Nanobody design against an antibiotic biosynthesis monooxygenase family protein

Target, an antibiotic biosynthesis monooxygenase family protein: MPVYVIASLIPKPEHAQTVETELRSLVAATRTEPGNLRYDLFRQADGSPGFDLFEVYEDAAALEAHRASPHYIAYRAKAGEWLAQPPVVKVLAALDAVQS

Starting nanobody, numbered sequentially rather than by an antibody scheme: DVQLVESGGGLVQAGGSLRLSCAASGFTLSSYFIYWGRQAPGKGREWVSDIDPGNGWAYYASSVKGRFTISRDNAKNTLYLQMNNLKPEDTALYYCVKATLISPNTVTTVWGQGTQVTVSS

Predicted structure:
Amino acid sequence: MPVYVIASLIPKPEHAQTVETELRSLVAATRTEPGNLRYDLFRQADGSPGFDLFEVYEDAAALEAHRASPHYIAYRAKAGEWLAQPPVVKVLAALDAVQS
Amino acid sequence: DVQLVESGGGLVQAGGSLRLSCAASGFTLSSYFIYWGRQAPGKGREWVSDIDPGNGWAYYASSVKGRFTISRDNAKNTLYLQMNNLKPEDTALYYCVKATLISPNTVTTVWGQGTQVTVSS
């Protein structure tokens, strides 16, 4: 059963560019995981600060493998300094989603 | 000498509670990324919960969110996992892991031996 994640990240203003750079690296590395089906990075269309991720994993074990990966742990070791508030993370099951 | 020692596991009935401890020695626990993982018999490892270094923000796997609470006692250099409303599917060896960046692309890990949690139906 695929697992969906929506994560919202609010950087401190002085770290917004750093967070974008680091998230782009995280996106590239995450897409190499065998169980990651999708990992999209967005910014607010109106220009307000913040980033969103849309993530799809083939199952719950694949999501947990992502959370234990070297690239995720490396990001998390640094991210607390850069973010203004705790990320909002929603782990979701599909009710009606386009097939991936 | 860097060590992680888990304790507090045991046999508990479904709906029960346990509090796990991960005592750290040889390093300051709040300075590093430390997480709880678990491994059920015959299954792969599963990340359960972690806490950010410094600021203490906590995160949970979807299977345990709302039931488990991670916390840190810096004076005791100990990480805790309060597990409430336990289910048979929570049966696993629970372990804590110190993850340390040693270069831009390389993380090294130190693992505890783990503490067994068994939830009977």

All structures and outcomes here were computed, so "better" and "worse" reflect predictions and not measured affinities.

1. F33I/A58T/V107G was predicted to bind far worse than the starting design, which remained the incumbent. The binder's Phe33 in CDR1 had rested against target Ile73 and Arg76, and its Val107 in CDR3 against target Pro70 and Ile73, while Ala58 in CDR2 had no lasting contact. The candidate could not be placed reliably. Shrinking two side chains around target Ile73 may have removed too much hydrophobic cover.

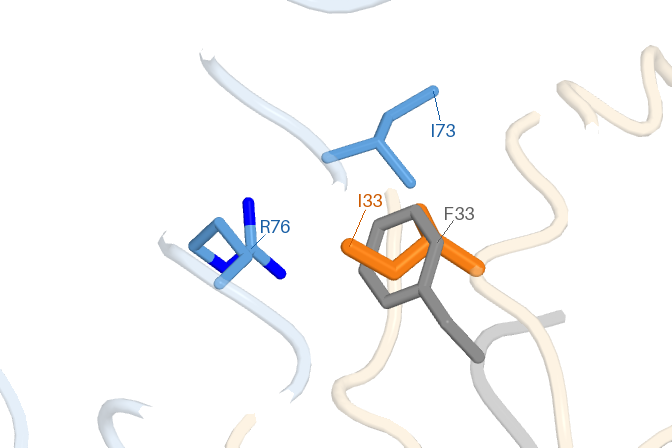
F33I beside target Ile73 and Arg76, with the old side chain in gray, the new one in orange and target residues in blue. In every panel, a dashed line is a polar contact in that particular model; the text goes by what most predictions agree on, which may be fewer bonds.

2. Y35R/D52N/L101W gave worse predicted binding and was dropped. In the incumbent, Tyr35 grazed target Ala68, Asp52 formed a salt bridge with target Arg76, and Leu101 lay on target Ala74. No dependable pose emerged. Removing a negative charge and adding a positive one plausibly suited a site built around arginine poorly, though the bulky tryptophan could also have contributed.

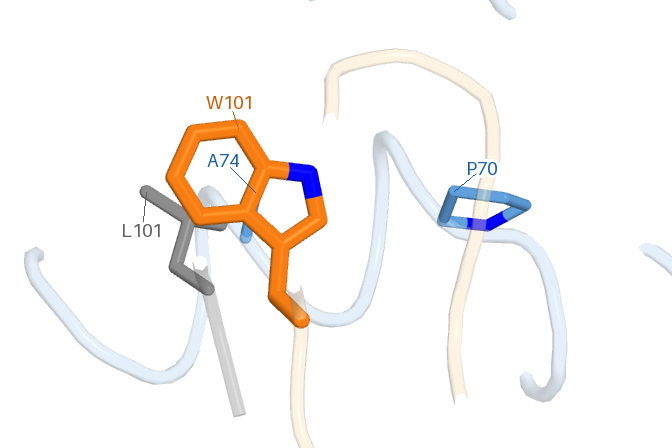
L101W with target Pro70 and Ala74.

3. F33Y/G54K/L101V was predicted to bind better and became the incumbent. The binder's Tyr33 kept the ring's contacts with target Ile73 and Arg76 and added Ala77. Lys54 formed a salt bridge with target Glu81 where glycine had made no regular contact, and the shorter Val101 still met target Ala74. The pose also shifted: binder Tyr35 reached target Ile73, and binder Asn105 hydrogen-bonded to target Ser25 and leaned on His71. No single swap could be credited.

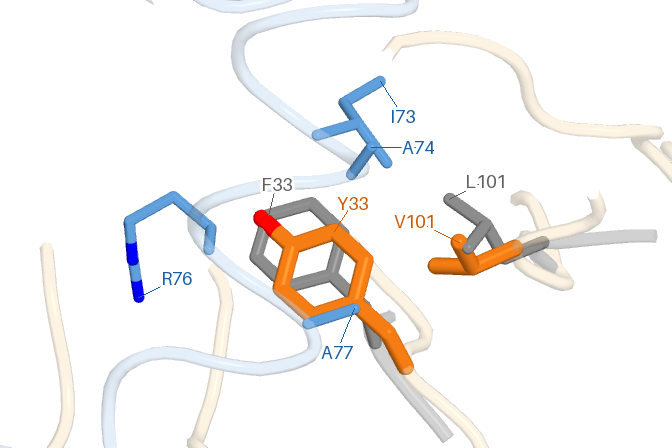
F33Y and L101V with target Ile73, Ala74, Arg76 and Ala77.

4. With Y33I/N55D, predicted binding was far worse. The incumbent's Tyr33 had spanned target Ile73, Arg76 and Ala77, and its Asn55 in CDR2 had hydrogen-bonded to the backbone of target Gly80. The new contacts were too uncertain to read. Isoleucine lacks the broad ring, and an aspartate side chain cannot donate a hydrogen bond as asparagine does, so either swap could have mattered.

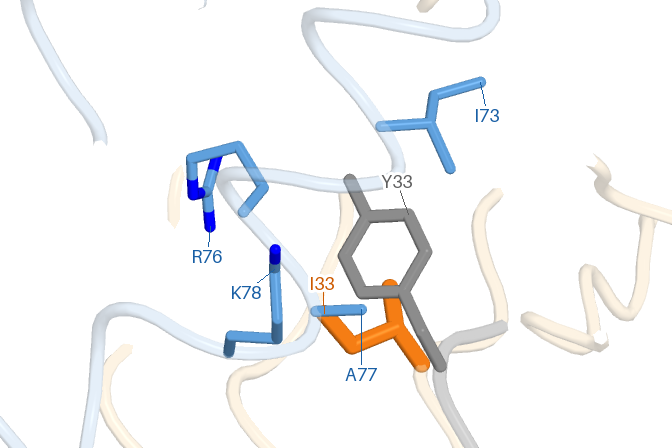
Y33I, overlaid on the incumbent's pose, with target Ile73, Arg76, Ala77 and Lys78.

5. Y33I/D50Q/W57N was predicted to bind far worse, with no trustworthy placement. Besides losing the Tyr33 ring, the binder gave up the charge of Asp50, which had paired with target Arg76. It also lost the large indole of Trp57, which had covered the target loop at Leu83, Gln85, Pro86 and Pro87. The costs of these losses could not be separated.

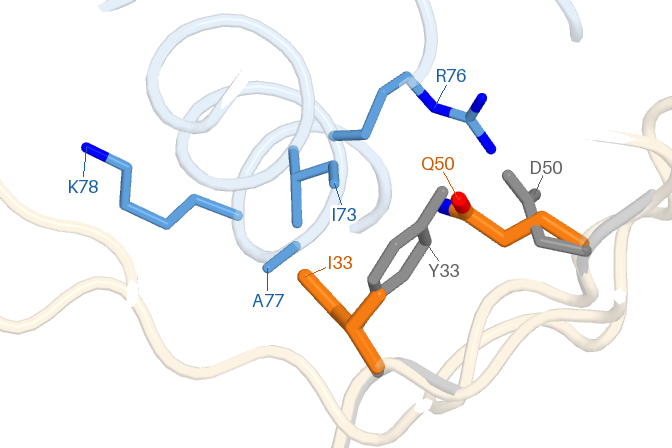
Y33I and D50Q, superimposed on the incumbent's pose, with target Ile73, Arg76, Ala77 and Lys78.

6. The prediction for W57A/V107I was far worse binding. Alanine left only a methyl group where binder Trp57 had lain along the target loop, while isoleucine enlarged binder Val107, which had touched target Pro70 and Ala74. Lost loop coverage seemed the likelier cause, but the candidate had no reliable pose to confirm it.

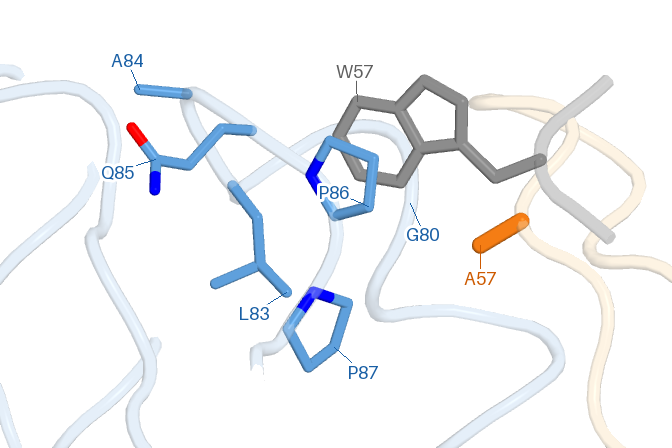
W57A with target Gly80 and the loop from Leu83 to Pro87.

7. Y59W/A99I was also expected to bind far worse. The binder's Tyr59 in CDR2 had sat against target Arg76 and Pro87, and its Ala99 in CDR3 had only just reached target Ile73. Both swaps added bulk, so crowding was possible, although the modelled complex was too uncertain to show it.

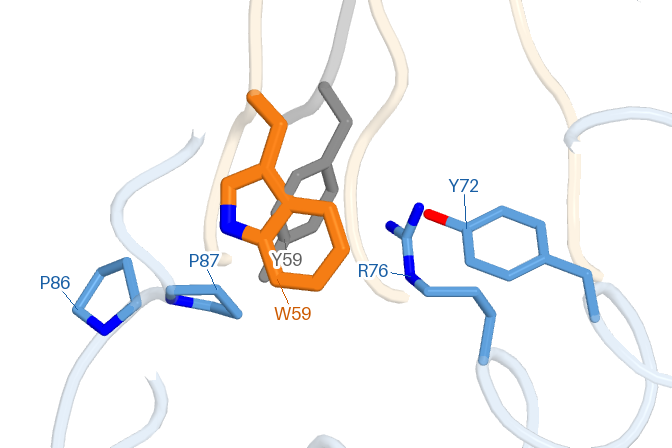
Y59W with target Tyr72, Arg76, Pro86 and Pro87.

8. A99L/N105Q was predicted to bind worse, leaving the incumbent unchanged. Binder Leu99 made fuller contact with target Ile73 than alanine had. Gln105, however, lost asparagine's hydrogen bond to target Ser25 and its contact with His71, and merely brushed Pro70. The extra methylene probably carried the amide out of position, a loss that the added hydrophobic contact may not have offset.

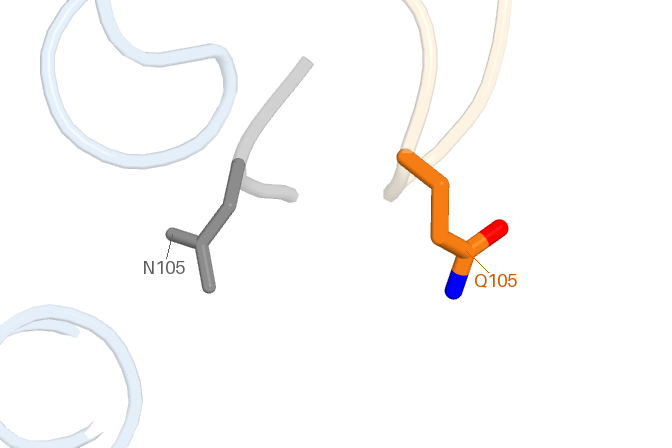
N105Q, with the old binder overlaid on the new pose and no target residue near enough to draw.

9. A58T/A99V gave better predicted binding, and both swaps were carried forward. Binder Val99 settled against target Ile73, which alanine had scarcely reached, while Thr58, like alanine before it, made no consistent target contact. A small branched side chain filling space beside a hydrophobic residue was the natural explanation, though an indirect effect of Thr58 was not excluded.

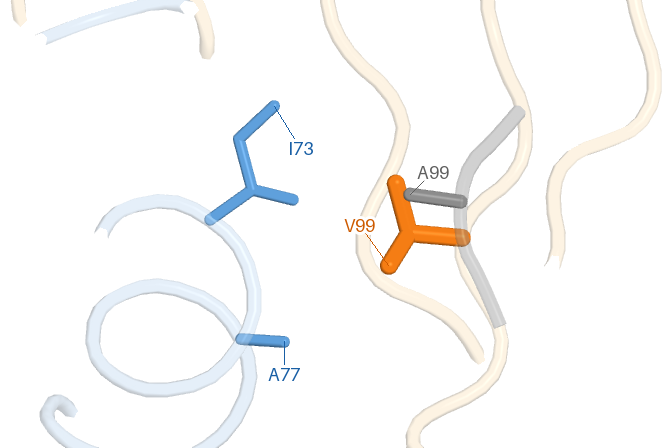
A99V with target Ile73 and Ala77.

10. Y33Q/W57I was predicted to bind far worse than the new incumbent. The binder lost the rings that had covered the target helix at Ile73, Arg76 and Ala77 and the target loop from Leu83 to Pro86. No credible pose remained. Flexible, polar glutamine and compact isoleucine probably could not together supply the same broad surfaces.

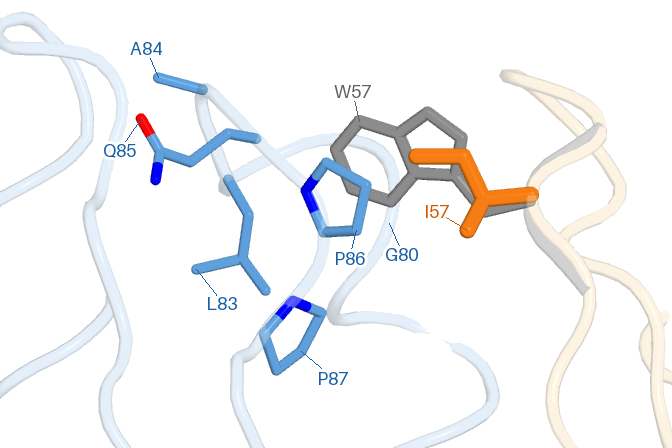
W57I, overlaid on the incumbent's pose, with target Gly80 and Leu83 through Pro87.

11. For N105S/V107T, the computed outcome was far worse binding. Binder Ser105 made no sustained contact where asparagine had engaged target Ser25 and His71. Thr107, similar to valine in shape but polar, kept target Ala74 and lost Pro70 and Ile73. The unchanged binder Val101 also came away from target Ala74, suggesting that the pair loosened CDR3 more widely.

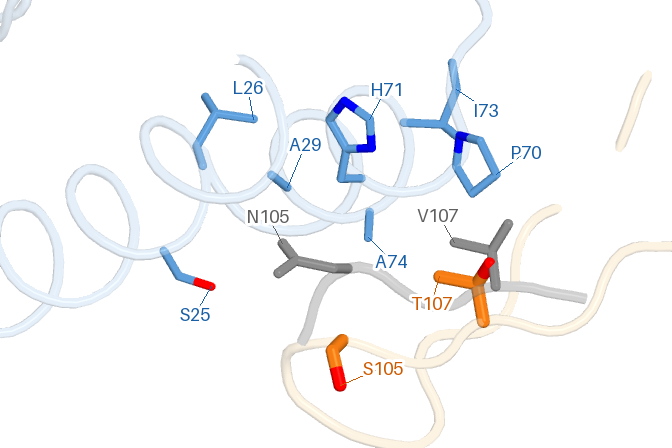
V107T and N105S with target Ser25, Pro70, His71, Ile73, Ala74 and nearby residues.

12. Y33L/V99I was predicted to bind worse and was set aside. Binder Leu33 retained target Arg76 and Ala77 but lost Ile73, as did the neighbouring binder Tyr35. Ile99 touched target Ile73 just as valine had. Binder Asn55 and Trp57 gained contacts with target Gly80 and Pro87, respectively, but these apparently did not make up for the thinner aromatic cover on Ile73.

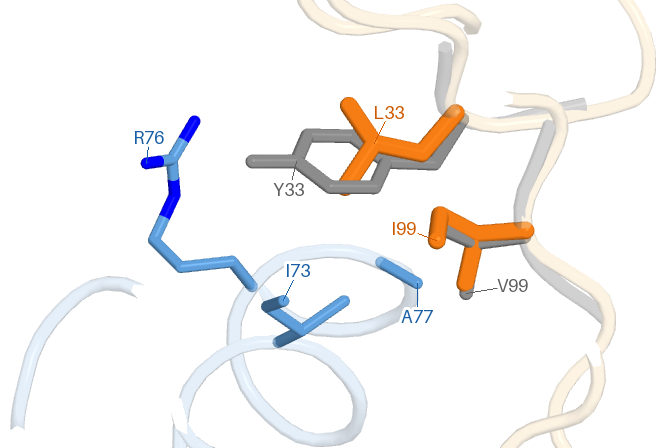
Y33L and V99I with target Ile73, Arg76 and Ala77.

13. Y33I/W57A/V101L made predicted binding far worse. The binder's rings at 33 and 57, which had faced the target helix and loop, were again removed together. Val101, which had met target Ala74 and Lys78, reverted to leucine. The candidate's placement was unreliable, but the result resembled the earlier losses of both rings.

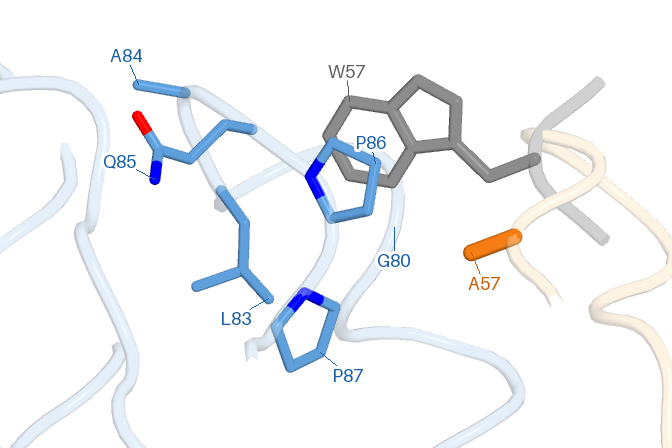
W57A with target Gly80, Leu83, Ala84, Gln85, Pro86 and Pro87.

14. S103G/T108S was predicted to bind better and took over as the incumbent. Neither CDR3 position had a persistent target contact before or after, and binder Val107 lost its contact with target Pro70. The contacts did not explain the gain. Glycine might have let the loop adopt a more comfortable shape, but that was conjecture.

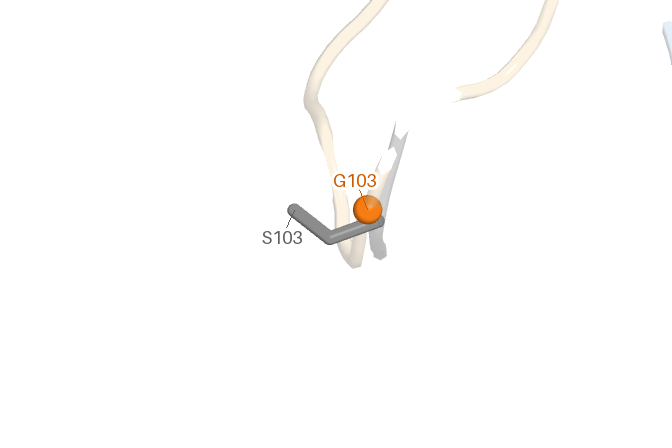
S103G, with no target residue close enough to appear.

15. Predicted binding was worse with Y59W/T106I. Binder Trp59 kept tyrosine's contacts with target Arg76 and Pro87 and added Val89, and binder Trp57 gained target Pro87. Ile106 only skimmed target Ala74, as threonine had. These contacts left the decline unexplained, and showed that touching more of the target did not guarantee a better prediction.

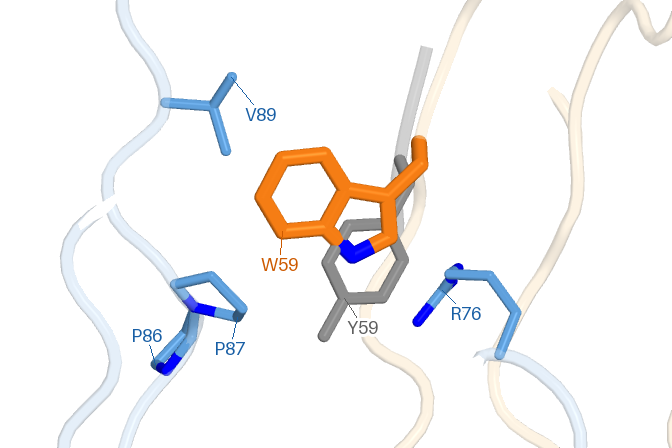
Y59W with target Arg76, Pro87 and Val89.

16. Y33Q/Y35I/Y59L was predicted to bind far worse. Binder Gln33 stayed on target Ala77 and hydrogen-bonded to its backbone, but lost Arg76. Ile35 preserved the contact with target Ile73, while Leu59 held target Arg76 and lost Pro87. Binder Val107 regained target Pro70. The new contacts seemed a poor exchange for the broad faces of the tyrosines.

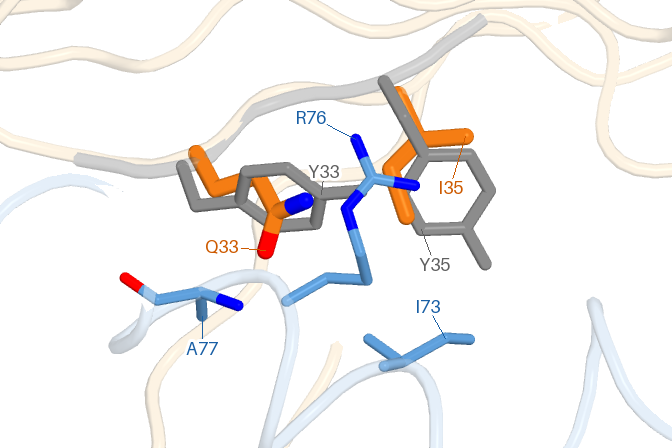
Y33Q and Y35I with target Ile73, Arg76 and Ala77.

17. D50E/V101T led to far worse modelled binding. Binder Glu50 still formed the salt bridge with target Arg76. Thr101 only grazed target Ala74 and Ala77, whereas valine had sat against Ala74 and Lys78. Replacing a methyl with a hydroxyl may have weakened that nonpolar contact, although the longer acid could also have fitted less well despite keeping its partner.

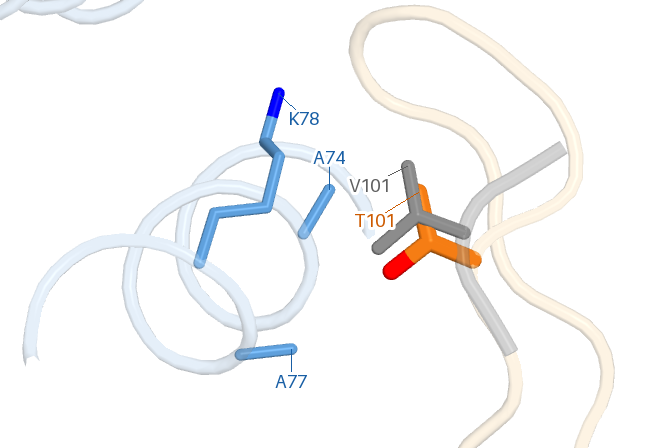
V101T with target Ala74, Ala77 and Lys78.

18. D50W/N55L was predicted to bind far worse and yielded no convincing pose. A large neutral ring replaced the binder acid paired with target Arg76, and leucine removed the amide of Asn55, which had hydrogen-bonded to the backbone of target Gly80. Hydrophobic side chains probably could not stand in for these polar interactions.

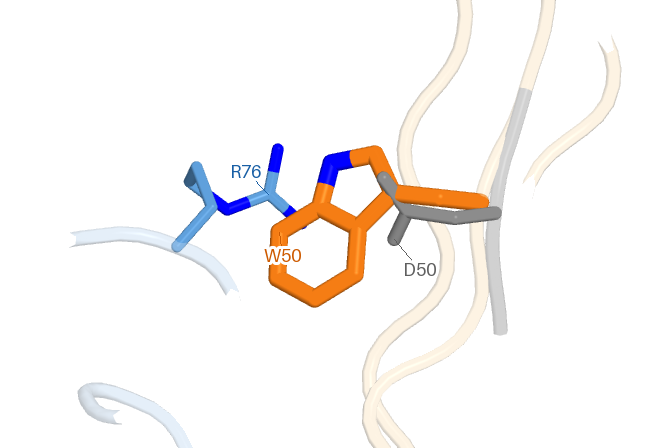
D50W, superimposed on the incumbent's pose, with target Arg76.

19. With Y33I/W57N/V107A, the binder was expected to bind far worse. In the incumbent, Tyr33 had covered target Arg76 and Ala77, Trp57 the target loop from Leu83 to Pro86, and Val107 target Ile73 and Ala74. Each swap made a side chain smaller, plausibly weakening all three CDRs at once, though the new contacts could not be assigned with confidence.

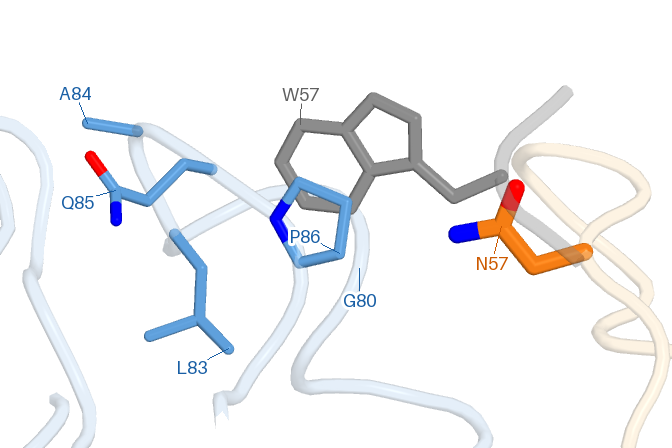
W57N with target Gly80 and Leu83 through Pro86.

Candidate 14 was the best design overall. It carried F33Y/G54K/A58T/A99V/L101V/S103G/T108S, had a confidently modelled interface and was predicted to bind far better than the start.

Final nanobody: DVQLVESGGGLVQAGGSLRLSCAASGFTLSSYYIYWGRQAPGKGREWVSDIDPKNGWTYYASSVKGRFTISRDNAKNTLYLQMNNLKPEDTALYYCVKVTVIGPNTVSTVWGQGTQVTVSS

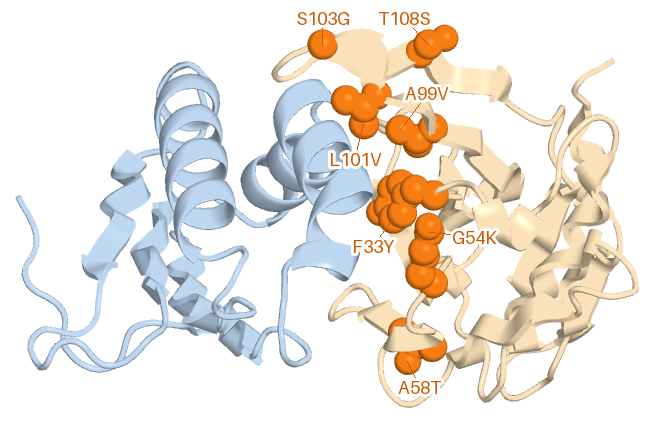
The whole final complex, with the target in pale blue, the binder in pale orange and side chains that differ from the start as orange spheres.

The predictions favored a binder that surrounded target Arg76 with an acid and aromatic rings: Asp50 for the salt bridge, and Tyr33 and Tyr59 alongside it. They also favored a large aromatic, Trp57, over the target loop from Leu83 to Pro86. Around target Ile73 and Ala74, the preferred set was binder Tyr35 with compact valines at 99, 101 and 107. Binder Asn55 and Asn105 supplied hydrogen bonds to the target's Gly80 backbone and Ser25, respectively, and framework Trp47 lay against target Arg67. The earlier salt bridges from binder Asp52 and Lys54 were not among the final contacts, and binder Glu46 sat near the like-charged target Glu64, a pairing no swap tested.

The predictions disfavored candidates that removed the rings at binder positions 33 or 57, altered Asp50 or either hydrogen-bonding asparagine, or put threonine at 101 or 107. Those with tryptophan at 59, or leucine or isoleucine at 99, also fared worse. Because every candidate combined swaps, these preferences were inferences from patterns. Together they pointed to broad aromatic faces, small nonpolar side chains against the target helix, and polar groups of just the length needed to reach their partners.